Candidate notes: a VH/VL antibody Fv against a nucleotide-binding, alpha-beta plait domain from Asteraceae

Target, a nucleotide-binding alpha-beta plait protein (possibly one domain of a longer one): MSWLLQVLLQGIPPNATIEDIERFLAGCDYDSSNIRLFFRQGASGSIRMALVNFLTPTAAMSAMITKNRGFCYNNQISMHVLQ

Starting antibody, heavy chain then light chain: VH: EVQLVESGGSVVQPGRALRLSCAASGITFSKYYMYWVRQAPGKGLEWLGVILYDGRYKYYADSVKGRFTISRDNSKNTLYLQMNSLRIEDTAVYYCAKDLKPSEDIQGRMDVWGQGTTVTVSS VL: QSVLTQPRSVSGSPGQSVTISCTGTSSDVLDDFPVSWYQQHPGKAPKFMIYDNSKRPSGVPDRFSGSKSGNTASLIISGLQAEDEADYYCSSNTLRQPVVFGGGTQLTVL

The site lies mainly on one strand of the target, Arg36-Leu37-Phe38-Phe39-Arg40-Gln41, where greasy and positively charged side chains alternate with little space between them. On one side is a helix carrying Ile18, Glu19 and Glu22, with the Ser32-Ile35 loop close by. Leu8, Met49 and Leu51 add further greasy surface on neighbouring strands.

Binder residues carry the prefix H: (heavy chain) or L: (light chain); residues without a prefix belong to the target. Numbering is sequential along each chain, not an antibody scheme. Every structure here is a computed model, and every effect reported is read from a structure prediction model's score for the interface, not from a binding measurement.

In the starting model, the heavy chain covers the helix, the loop and the middle of the strand, while the light chain covers Arg36, Phe38 and the Arg40-Gln41 end. Each candidate below is compared with the current lead, which at first is the starting antibody.

1. This candidate carried three substitutions: H:isoleucine 106 to tyrosine, L:leucine 95 to methionine and L:proline 98 to isoleucine. The result was a large predicted loss, and the current lead stayed. H:Ile106 had packed on Arg36 and paired backbone to backbone with Leu37. L:Leu95 had sat against Leu8 and Phe38, its backbone bonded to Arg36, which L:Pro98 also covered. The new model settled on no reliable arrangement, so there are no new contacts to read. The much larger tyrosine may have crowded the strand, but the three changes cannot be separated.

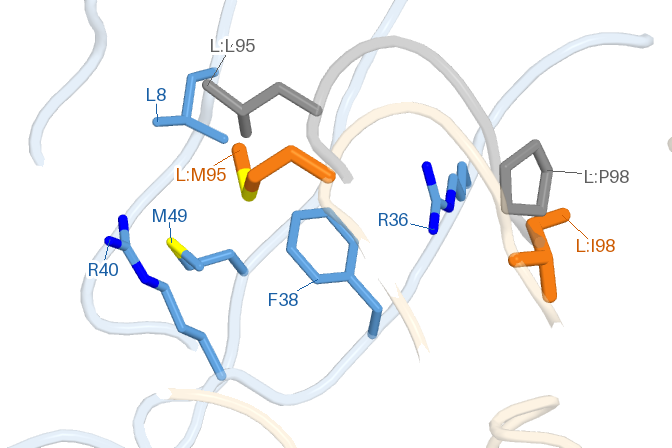
Close-up of L:leucine 95 to methionine and L:proline 98 to isoleucine near Leu8, Arg36, Phe38, Arg40 and Met49, with old side chains gray, new ones orange and target residues blue. These views use one predicted model apiece and draw its polar contacts as dashes; the description keeps to bonds found in a majority of the models.

2. Here the substitutions were H:glutamate 104 to methionine, H:arginine 109 to methionine and L:aspartate 52 to histidine. Predicted affinity was far lower, so the lead was kept. H:Glu104 had packed on Thr17 and Ile18 and its side chain had bonded to the backbone of Ile18, despite the like charge of Glu19 nearby. Methionine kept only Thr17. H:Met109 lost the old contact with Phe39, and L:His52 touched nothing, where aspartate had grazed Phe39 and Gln41. H:Leu52 and H:Gln107 also let go of Ile18 and Phe39. A likely factor is that methionine cannot replace glutamate's hydrogen bond.

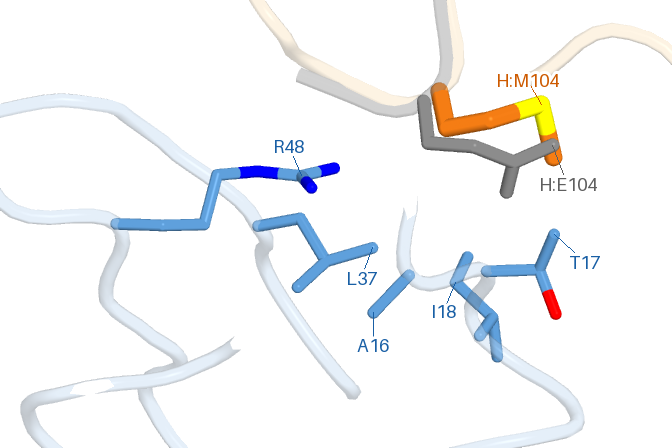
Close-up of H:glutamate 104 to methionine, with Ala16, Thr17, Ile18, Leu37 and Arg48.

3. Next came H:tyrosine 59 to phenylalanine, H:aspartate 105 to proline and H:glutamine 107 to leucine. Together they are predicted to destabilize the complex severely, and the lead did not change. H:Tyr59 had bonded to Asn34 and to the backbones of Ile35 and Arg36. H:Asp105 had formed a salt bridge with Arg48 while lying against Leu37, Phe38 and Phe39, and H:Gln107 had bonded to the backbone of Phe39. No dependable pose came back. All three substitutions remove polar groups that had partners on the target, which probably hurt, though the share of each is unknown.

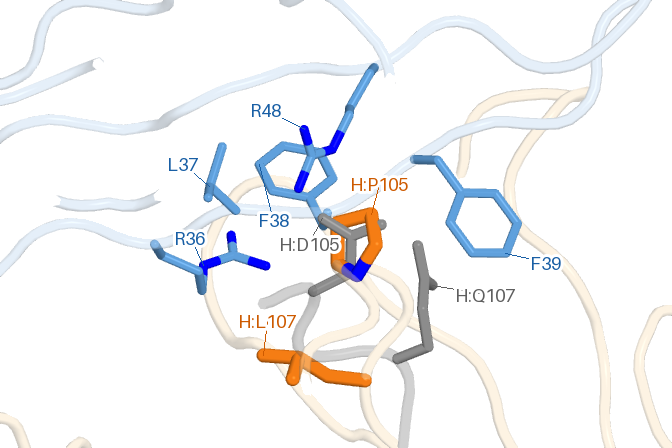
H:aspartate 105 to proline and H:glutamine 107 to leucine, laid onto the earlier design's pose, with Arg36, Leu37, Phe38, Phe39 and Arg48.

4. The substitutions in this candidate were H:arginine 56 to tyrosine, L:aspartate 52 to tyrosine and L:arginine 96 to tryptophan. It is predicted to diminish binding greatly, and the lead stood. H:Arg56 had made salt bridges with Glu19 and Glu22. The two light-chain residues had only grazed the target, L:Asp52 at Phe39 and Gln41 and L:Arg96 at Arg36. The model gave no trustworthy placement for any of the three. Tyrosine has no positive charge to offer the two glutamates, which may be part of the reason; the two bulky light-chain residues may also have contributed.

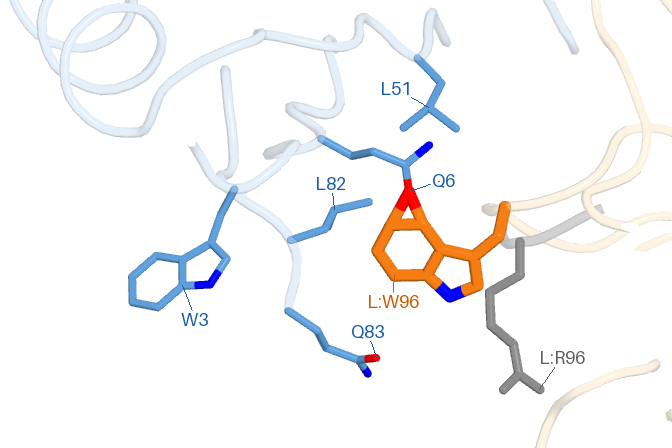
Close-up of L:arginine 96 to tryptophan, with Trp3, Gln6, Leu51, Leu82 and Gln83.

5. H:aspartate 105 to isoleucine, H:isoleucine 106 to tyrosine and L:proline 98 to tyrosine were combined here. The outcome was another large predicted loss, leaving the lead in place. The first substitution gives up the salt bridge with Arg48. The other two put large rings where H:Ile106 and L:Pro98 had both packed on Arg36. Again no confident interface formed. Losing the charge at H:105 is a plausible cause, as is crowding around Arg36, and this candidate cannot tell them apart.

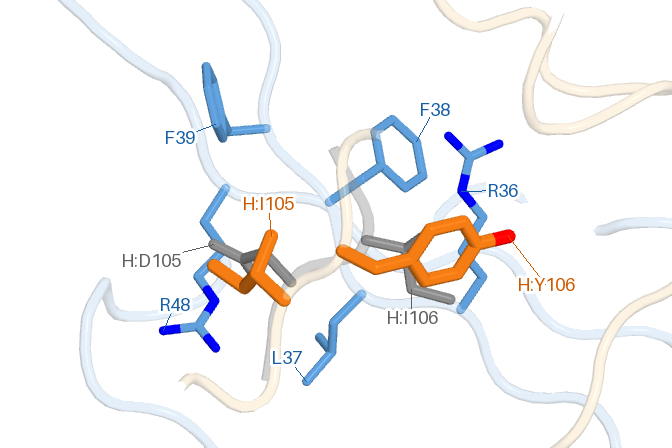
Close-up of H:aspartate 105 to isoleucine and H:isoleucine 106 to tyrosine, with Arg36, Leu37, Phe38, Phe39 and Arg48.

6. This one joined H:tyrosine 57 to arginine, H:glutamine 107 to threonine and L:aspartate 31 to lysine. Predicted affinity was lower, and the lead was retained. H:Tyr57 had spread over Ile18 and the Ser32-Ile35 loop, with hydrogen bonds to Glu22 and the backbone of Ser32. Arginine kept only Ile18 and Ser33. H:Thr107 no longer reached Phe38 or Phe39, and L:Lys31 just brushed Gln41. L:Arg96 picked up a hydrogen bond to Gln6, but contacts from H:Leu52, H:Arg109 and L:Asp32 disappeared. Threonine is shorter than glutamine, which probably explains the gap at H:107.

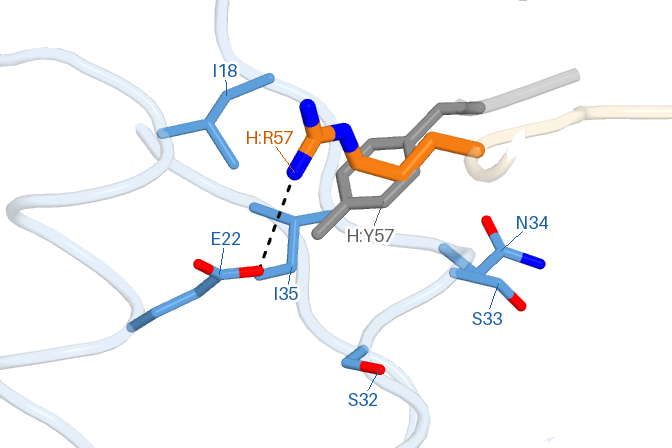
Close-up of H:tyrosine 57 to arginine, with Ile18, Glu22, Ser32, Ser33, Asn34 and Ile35.

7. Three substitutions were tested: H:glutamate 104 to tyrosine, L:aspartate 32 to glutamate and L:arginine 96 to asparagine. They are predicted to destabilize the complex, so the lead carried on unchanged. H:Tyr104 still packed on Thr17 and Ile18 but lost the bond to the backbone of Ile18. L:Glu32 kept its salt bridge with Arg40 and its backbone pairing with Gln41, yet no longer packed on Gln41 and Gly42. L:Asn96 made only faint contact with Gln6 and Arg36. The missing hydrogen bond at H:104 is the clearest difference, though not a proven cause.

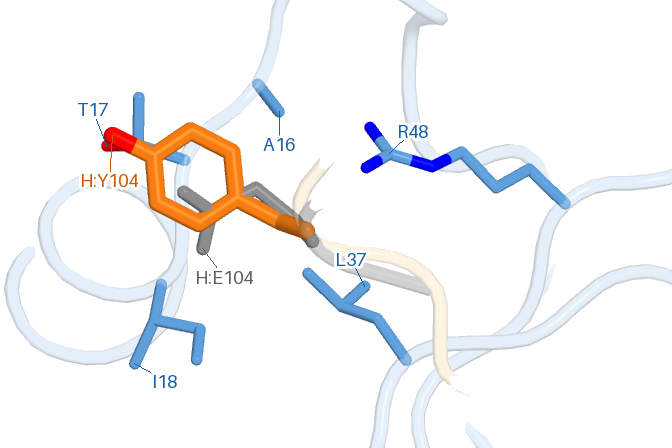
Close-up of H:glutamate 104 to tyrosine, with Ala16, Thr17, Ile18, Leu37 and Arg48.

8. A single substitution was made, L:proline 34 to tyrosine. This was a predicted gain, and the candidate became the current lead. L:Pro34 had packed only on Phe39. Tyrosine covered Phe39, Arg40 and Gln41 and added a hydrogen bond to Ser46. H:Arg109 lost its contact with Phe39, and L:Leu95 came away from Leu8 and Phe38, so the gain had a cost. The simplest reading is that a large aromatic residue with a hydroxyl suits this mixed greasy and polar patch.

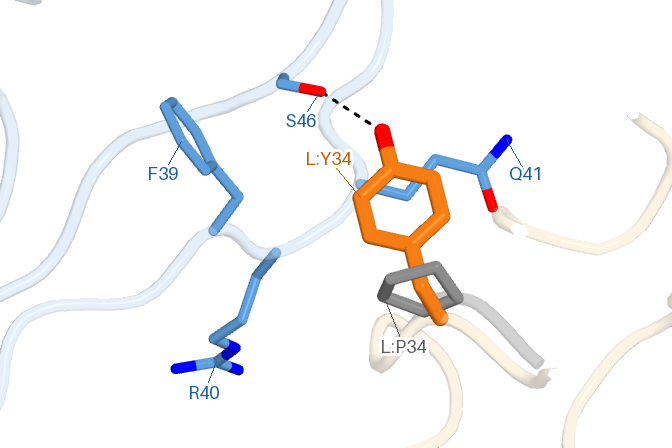
Close-up of L:proline 34 to tyrosine, with Phe39, Arg40, Gln41 and Ser46.

9. Built on the new lead, this candidate carried H:tyrosine 59 to leucine, H:aspartate 105 to tyrosine and L:phenylalanine 33 to valine. Predicted affinity dropped sharply, and the lead remained. H:Tyr59 had packed on Asn34 and Arg36 and bonded to the backbone of Ile35. H:Asp105 had held Arg48, and L:Phe33 had lain against Phe38 and Arg40. The model offered no reliable pose. Leucine cannot make tyrosine's hydrogen bond and tyrosine cannot replace aspartate's charge, so either change could be to blame, as could the smaller valine.

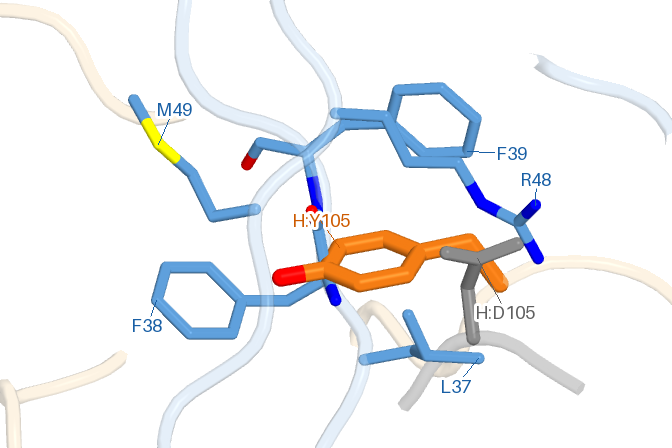
H:aspartate 105 to tyrosine, laid onto the earlier design's pose, with Leu37, Phe38, Phe39, Arg48 and Met49.

10. The set here was H:tyrosine 57 to phenylalanine, L:asparagine 93 to leucine and L:glutamine 97 to alanine. It is predicted to boost binding, and it became the current lead. H:Phe57 gave up the hydrogen bond to Glu22 but stayed on Ile18 and Ser33 and now packed on Asn34 and Ile35. L:Leu93 packed on Phe38, which asparagine had only grazed. L:Ala97 stayed at the edge of Arg36, as glutamine had. Greasy side chains facing Ile18, Ile35 and Phe38 are a sensible match, but the gain belongs to the set.

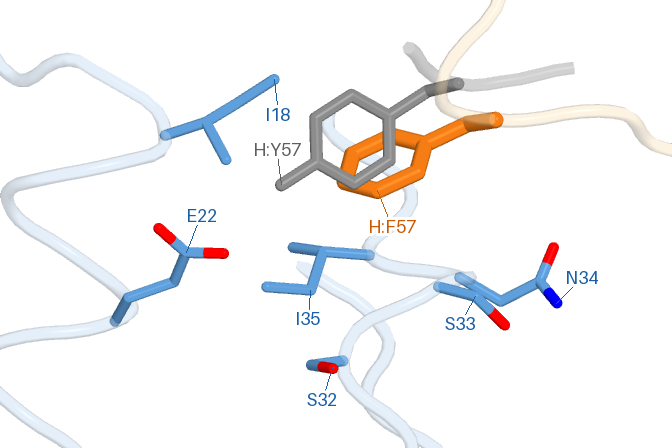
Close-up of H:tyrosine 57 to phenylalanine, with Ile18, Glu22, Ser32, Ser33, Asn34 and Ile35.

11. One substitution was tried alone, H:aspartate 105 to glutamate. The outcome was a predicted loss, and the lead was not replaced. The listed contacts did not change: glutamate still packed on Leu37, Phe38 and Phe39 and kept the salt bridge with Arg48. They therefore do not explain the result. Glutamate has the same charge but is longer, so the fit here may depend on length as well as charge.

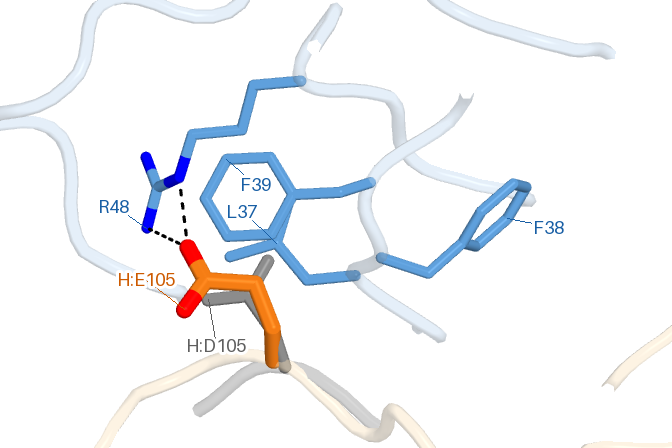
Close-up of H:aspartate 105 to glutamate, with Leu37, Phe38, Phe39 and Arg48.

12. Another lone substitution followed, L:tyrosine 34 to aspartate. It is predicted to destabilize the complex strongly, and the lead was left as it was. Tyrosine had packed on Phe39, Arg40 and Gln41 and bonded to Ser46. With aspartate the model found no confident pose. Small size alone is a poor explanation, because the original proline was tolerated. A negative charge placed next to Phe39 may be the greater problem, even with Arg40 nearby.

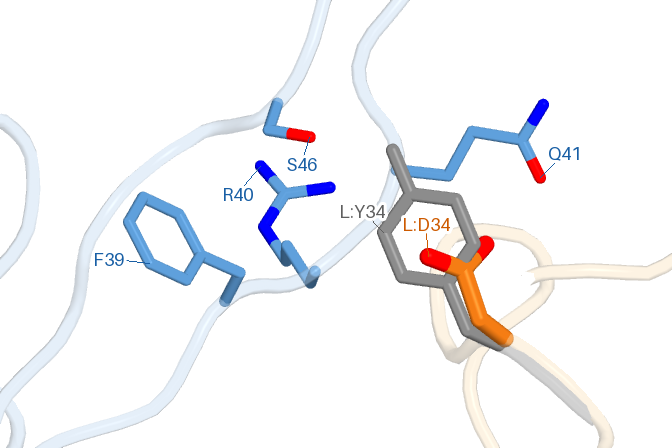
L:tyrosine 34 to aspartate, laid onto the earlier design's pose, with Phe39, Arg40, Gln41 and Ser46.

13. H:tyrosine 33 to asparagine, H:aspartate 54 to asparagine and L:leucine 95 to isoleucine were introduced together. Predicted affinity was higher, and this candidate took over as the lead. Neither heavy-chain position had touched the target, and neither did afterwards. L:Ile95 kept Leu8 and its backbone bond to Arg36 but lost Phe38, Leu51 and Leu82, while H:Asp105 lost Phe38. The one new contact was from H:Arg56 to the backbone of Ser32. On balance the contacts do not account for the gain.

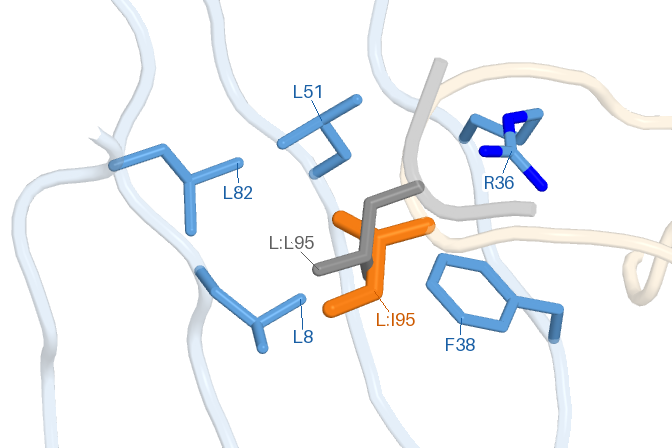
Close-up of L:leucine 95 to isoleucine, with Leu8, Arg36, Phe38, Leu51 and Leu82.

14. The next candidate held L:aspartate 32 to serine, L:leucine 93 to lysine and L:alanine 97 to serine. It is predicted to diminish binding, and the lead was kept. L:Ser32 still paired through its backbone with Gln41 but lost the salt bridge with Arg40. L:Lys93 stayed against Phe38, L:Ser97 still only skimmed Arg36, and H:Asp105 regained Phe38. Serine has no charge with which to hold Arg40, and that is the likeliest weakness, though not an isolated one.

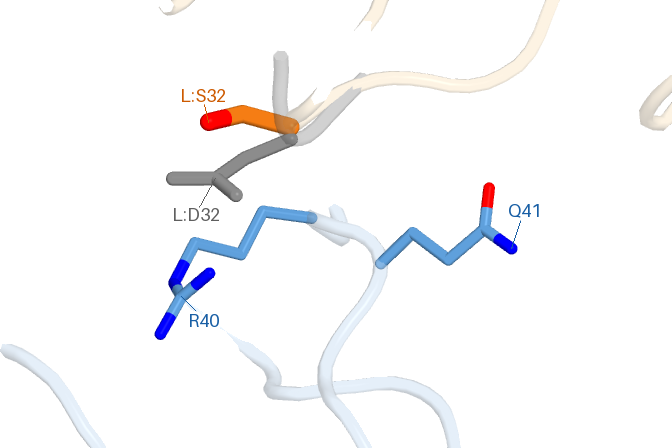
Close-up of L:aspartate 32 to serine, with Arg40 and Gln41.

15. L:threonine 94 to asparagine was tested by itself. Predicted binding was essentially unchanged, so the lead stayed. The backbone bond from L:94 to Arg36 weakened to a light touch. Against that, H:Asp105 bonded to the backbone of Phe38 and packed on its ring, and L:Ile95 reached Leu51. These gains and losses may roughly cancel.

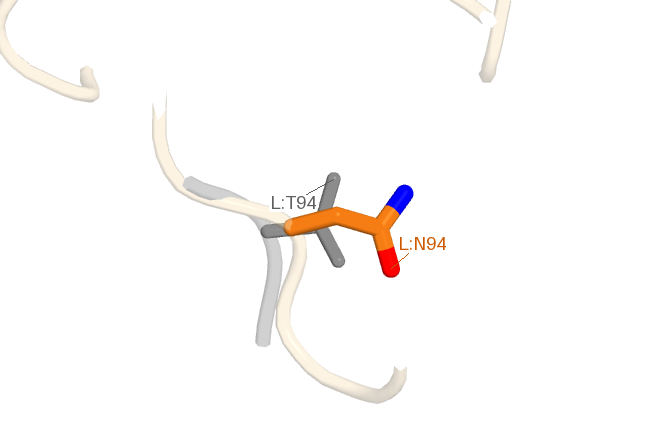
Close-up of L:threonine 94 to asparagine, with no target residue close enough to be drawn.

16. This candidate combined H:phenylalanine 57 to leucine, H:glutamate 104 to lysine and H:isoleucine 106 to threonine. A predicted loss followed, and the lead held. H:Leu57 kept Ile18 and Ser33 but dropped Asn34 and Ile35. H:Lys104 kept Thr17 but lost Ile18, including the bond to its backbone. H:Thr106 gained hydrogen bonds to Arg36 and the backbone of Leu37, and H:Tyr59 and H:Asp105 added contacts, while H:Arg56 lost Ser32. Leucine lacks the broad aromatic face of phenylalanine, which may have mattered, but the three effects are mixed.

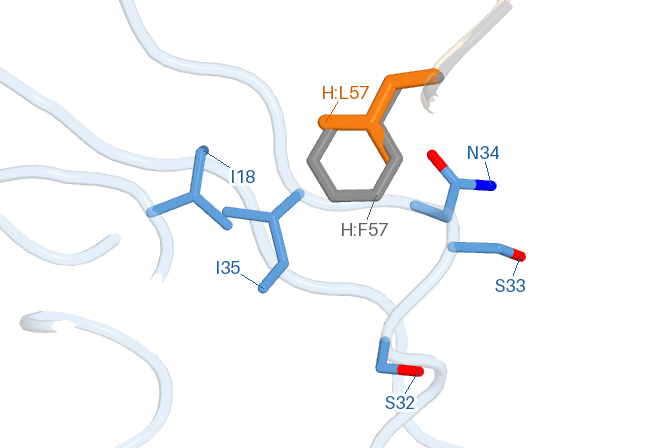
Close-up of H:phenylalanine 57 to leucine, with Ile18, Ser32, Ser33, Asn34 and Ile35.

The overall best is therefore the lead from candidate 13, which combines the substitutions of candidates 8, 10 and 13. It is predicted to bind far better than the starting antibody, and its modelled interface is confident.

Final antibody, heavy chain then light chain: VH: EVQLVESGGSVVQPGRALRLSCAASGITFSKYNMYWVRQAPGKGLEWLGVILYNGRFKYYADSVKGRFTISRDNSKNTLYLQMNSLRIEDTAVYYCAKDLKPSEDIQGRMDVWGQGTTVTVSS VL: QSVLTQPRSVSGSPGQSVTISCTGTSSDVLDDFYVSWYQQHPGKAPKFMIYDNSKRPSGVPDRFSGSKSGNTASLIISGLQAEDEADYYCSSLTIRAPVVFGGGTQLTVL

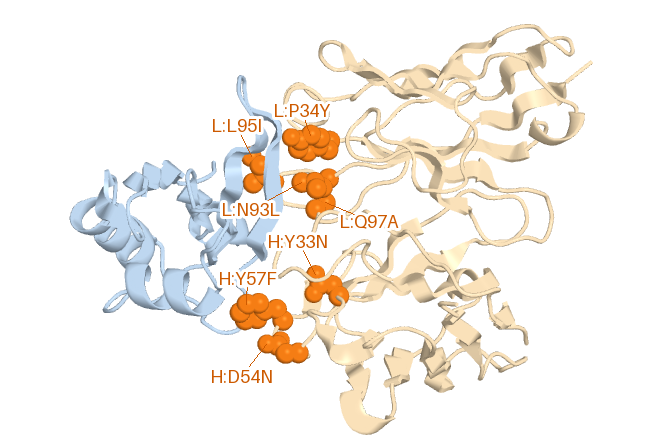
The whole final complex, with the target pale blue, the binder pale orange and the side chains that differ from the start shown as orange spheres.

What this target wants from a binder, as far as the predictions favor anything:

The clearest lessons come from substitutions made alone. At L:34, facing Phe39, Arg40, Gln41 and Ser46, the predictions favor tyrosine over proline and strongly disfavor aspartate. At H:105, next to Arg48, they favor aspartate even over glutamate; proline, isoleucine and tyrosine appeared there only in sets that did badly. L:94 tolerates asparagine as well as threonine.

The rest is less certain, because the changes came in groups. H:57 seems to want a flat aromatic residue against Ile18 and the Ser33-Ile35 loop: phenylalanine was part of a gain, arginine and leucine of losses. H:104 is best left as glutamate, which bonds to the backbone of Ile18; methionine, tyrosine and lysine all came with losses. Keep isoleucine at H:106, glutamine at H:107 and tyrosine at H:59, since every set that altered them fared worse. H:Arg56 suits the acidic helix, and L:Asp32 suits Arg40.

Beside Leu8 and Phe38, modest greasy residues look suitable: isoleucine at L:95 and leucine at L:93 were both part of gains. L:Phe33 and L:Pro98 are also safer kept. Above all, avoid removing charges that already have a partner, and avoid crowding Arg36 with large rings.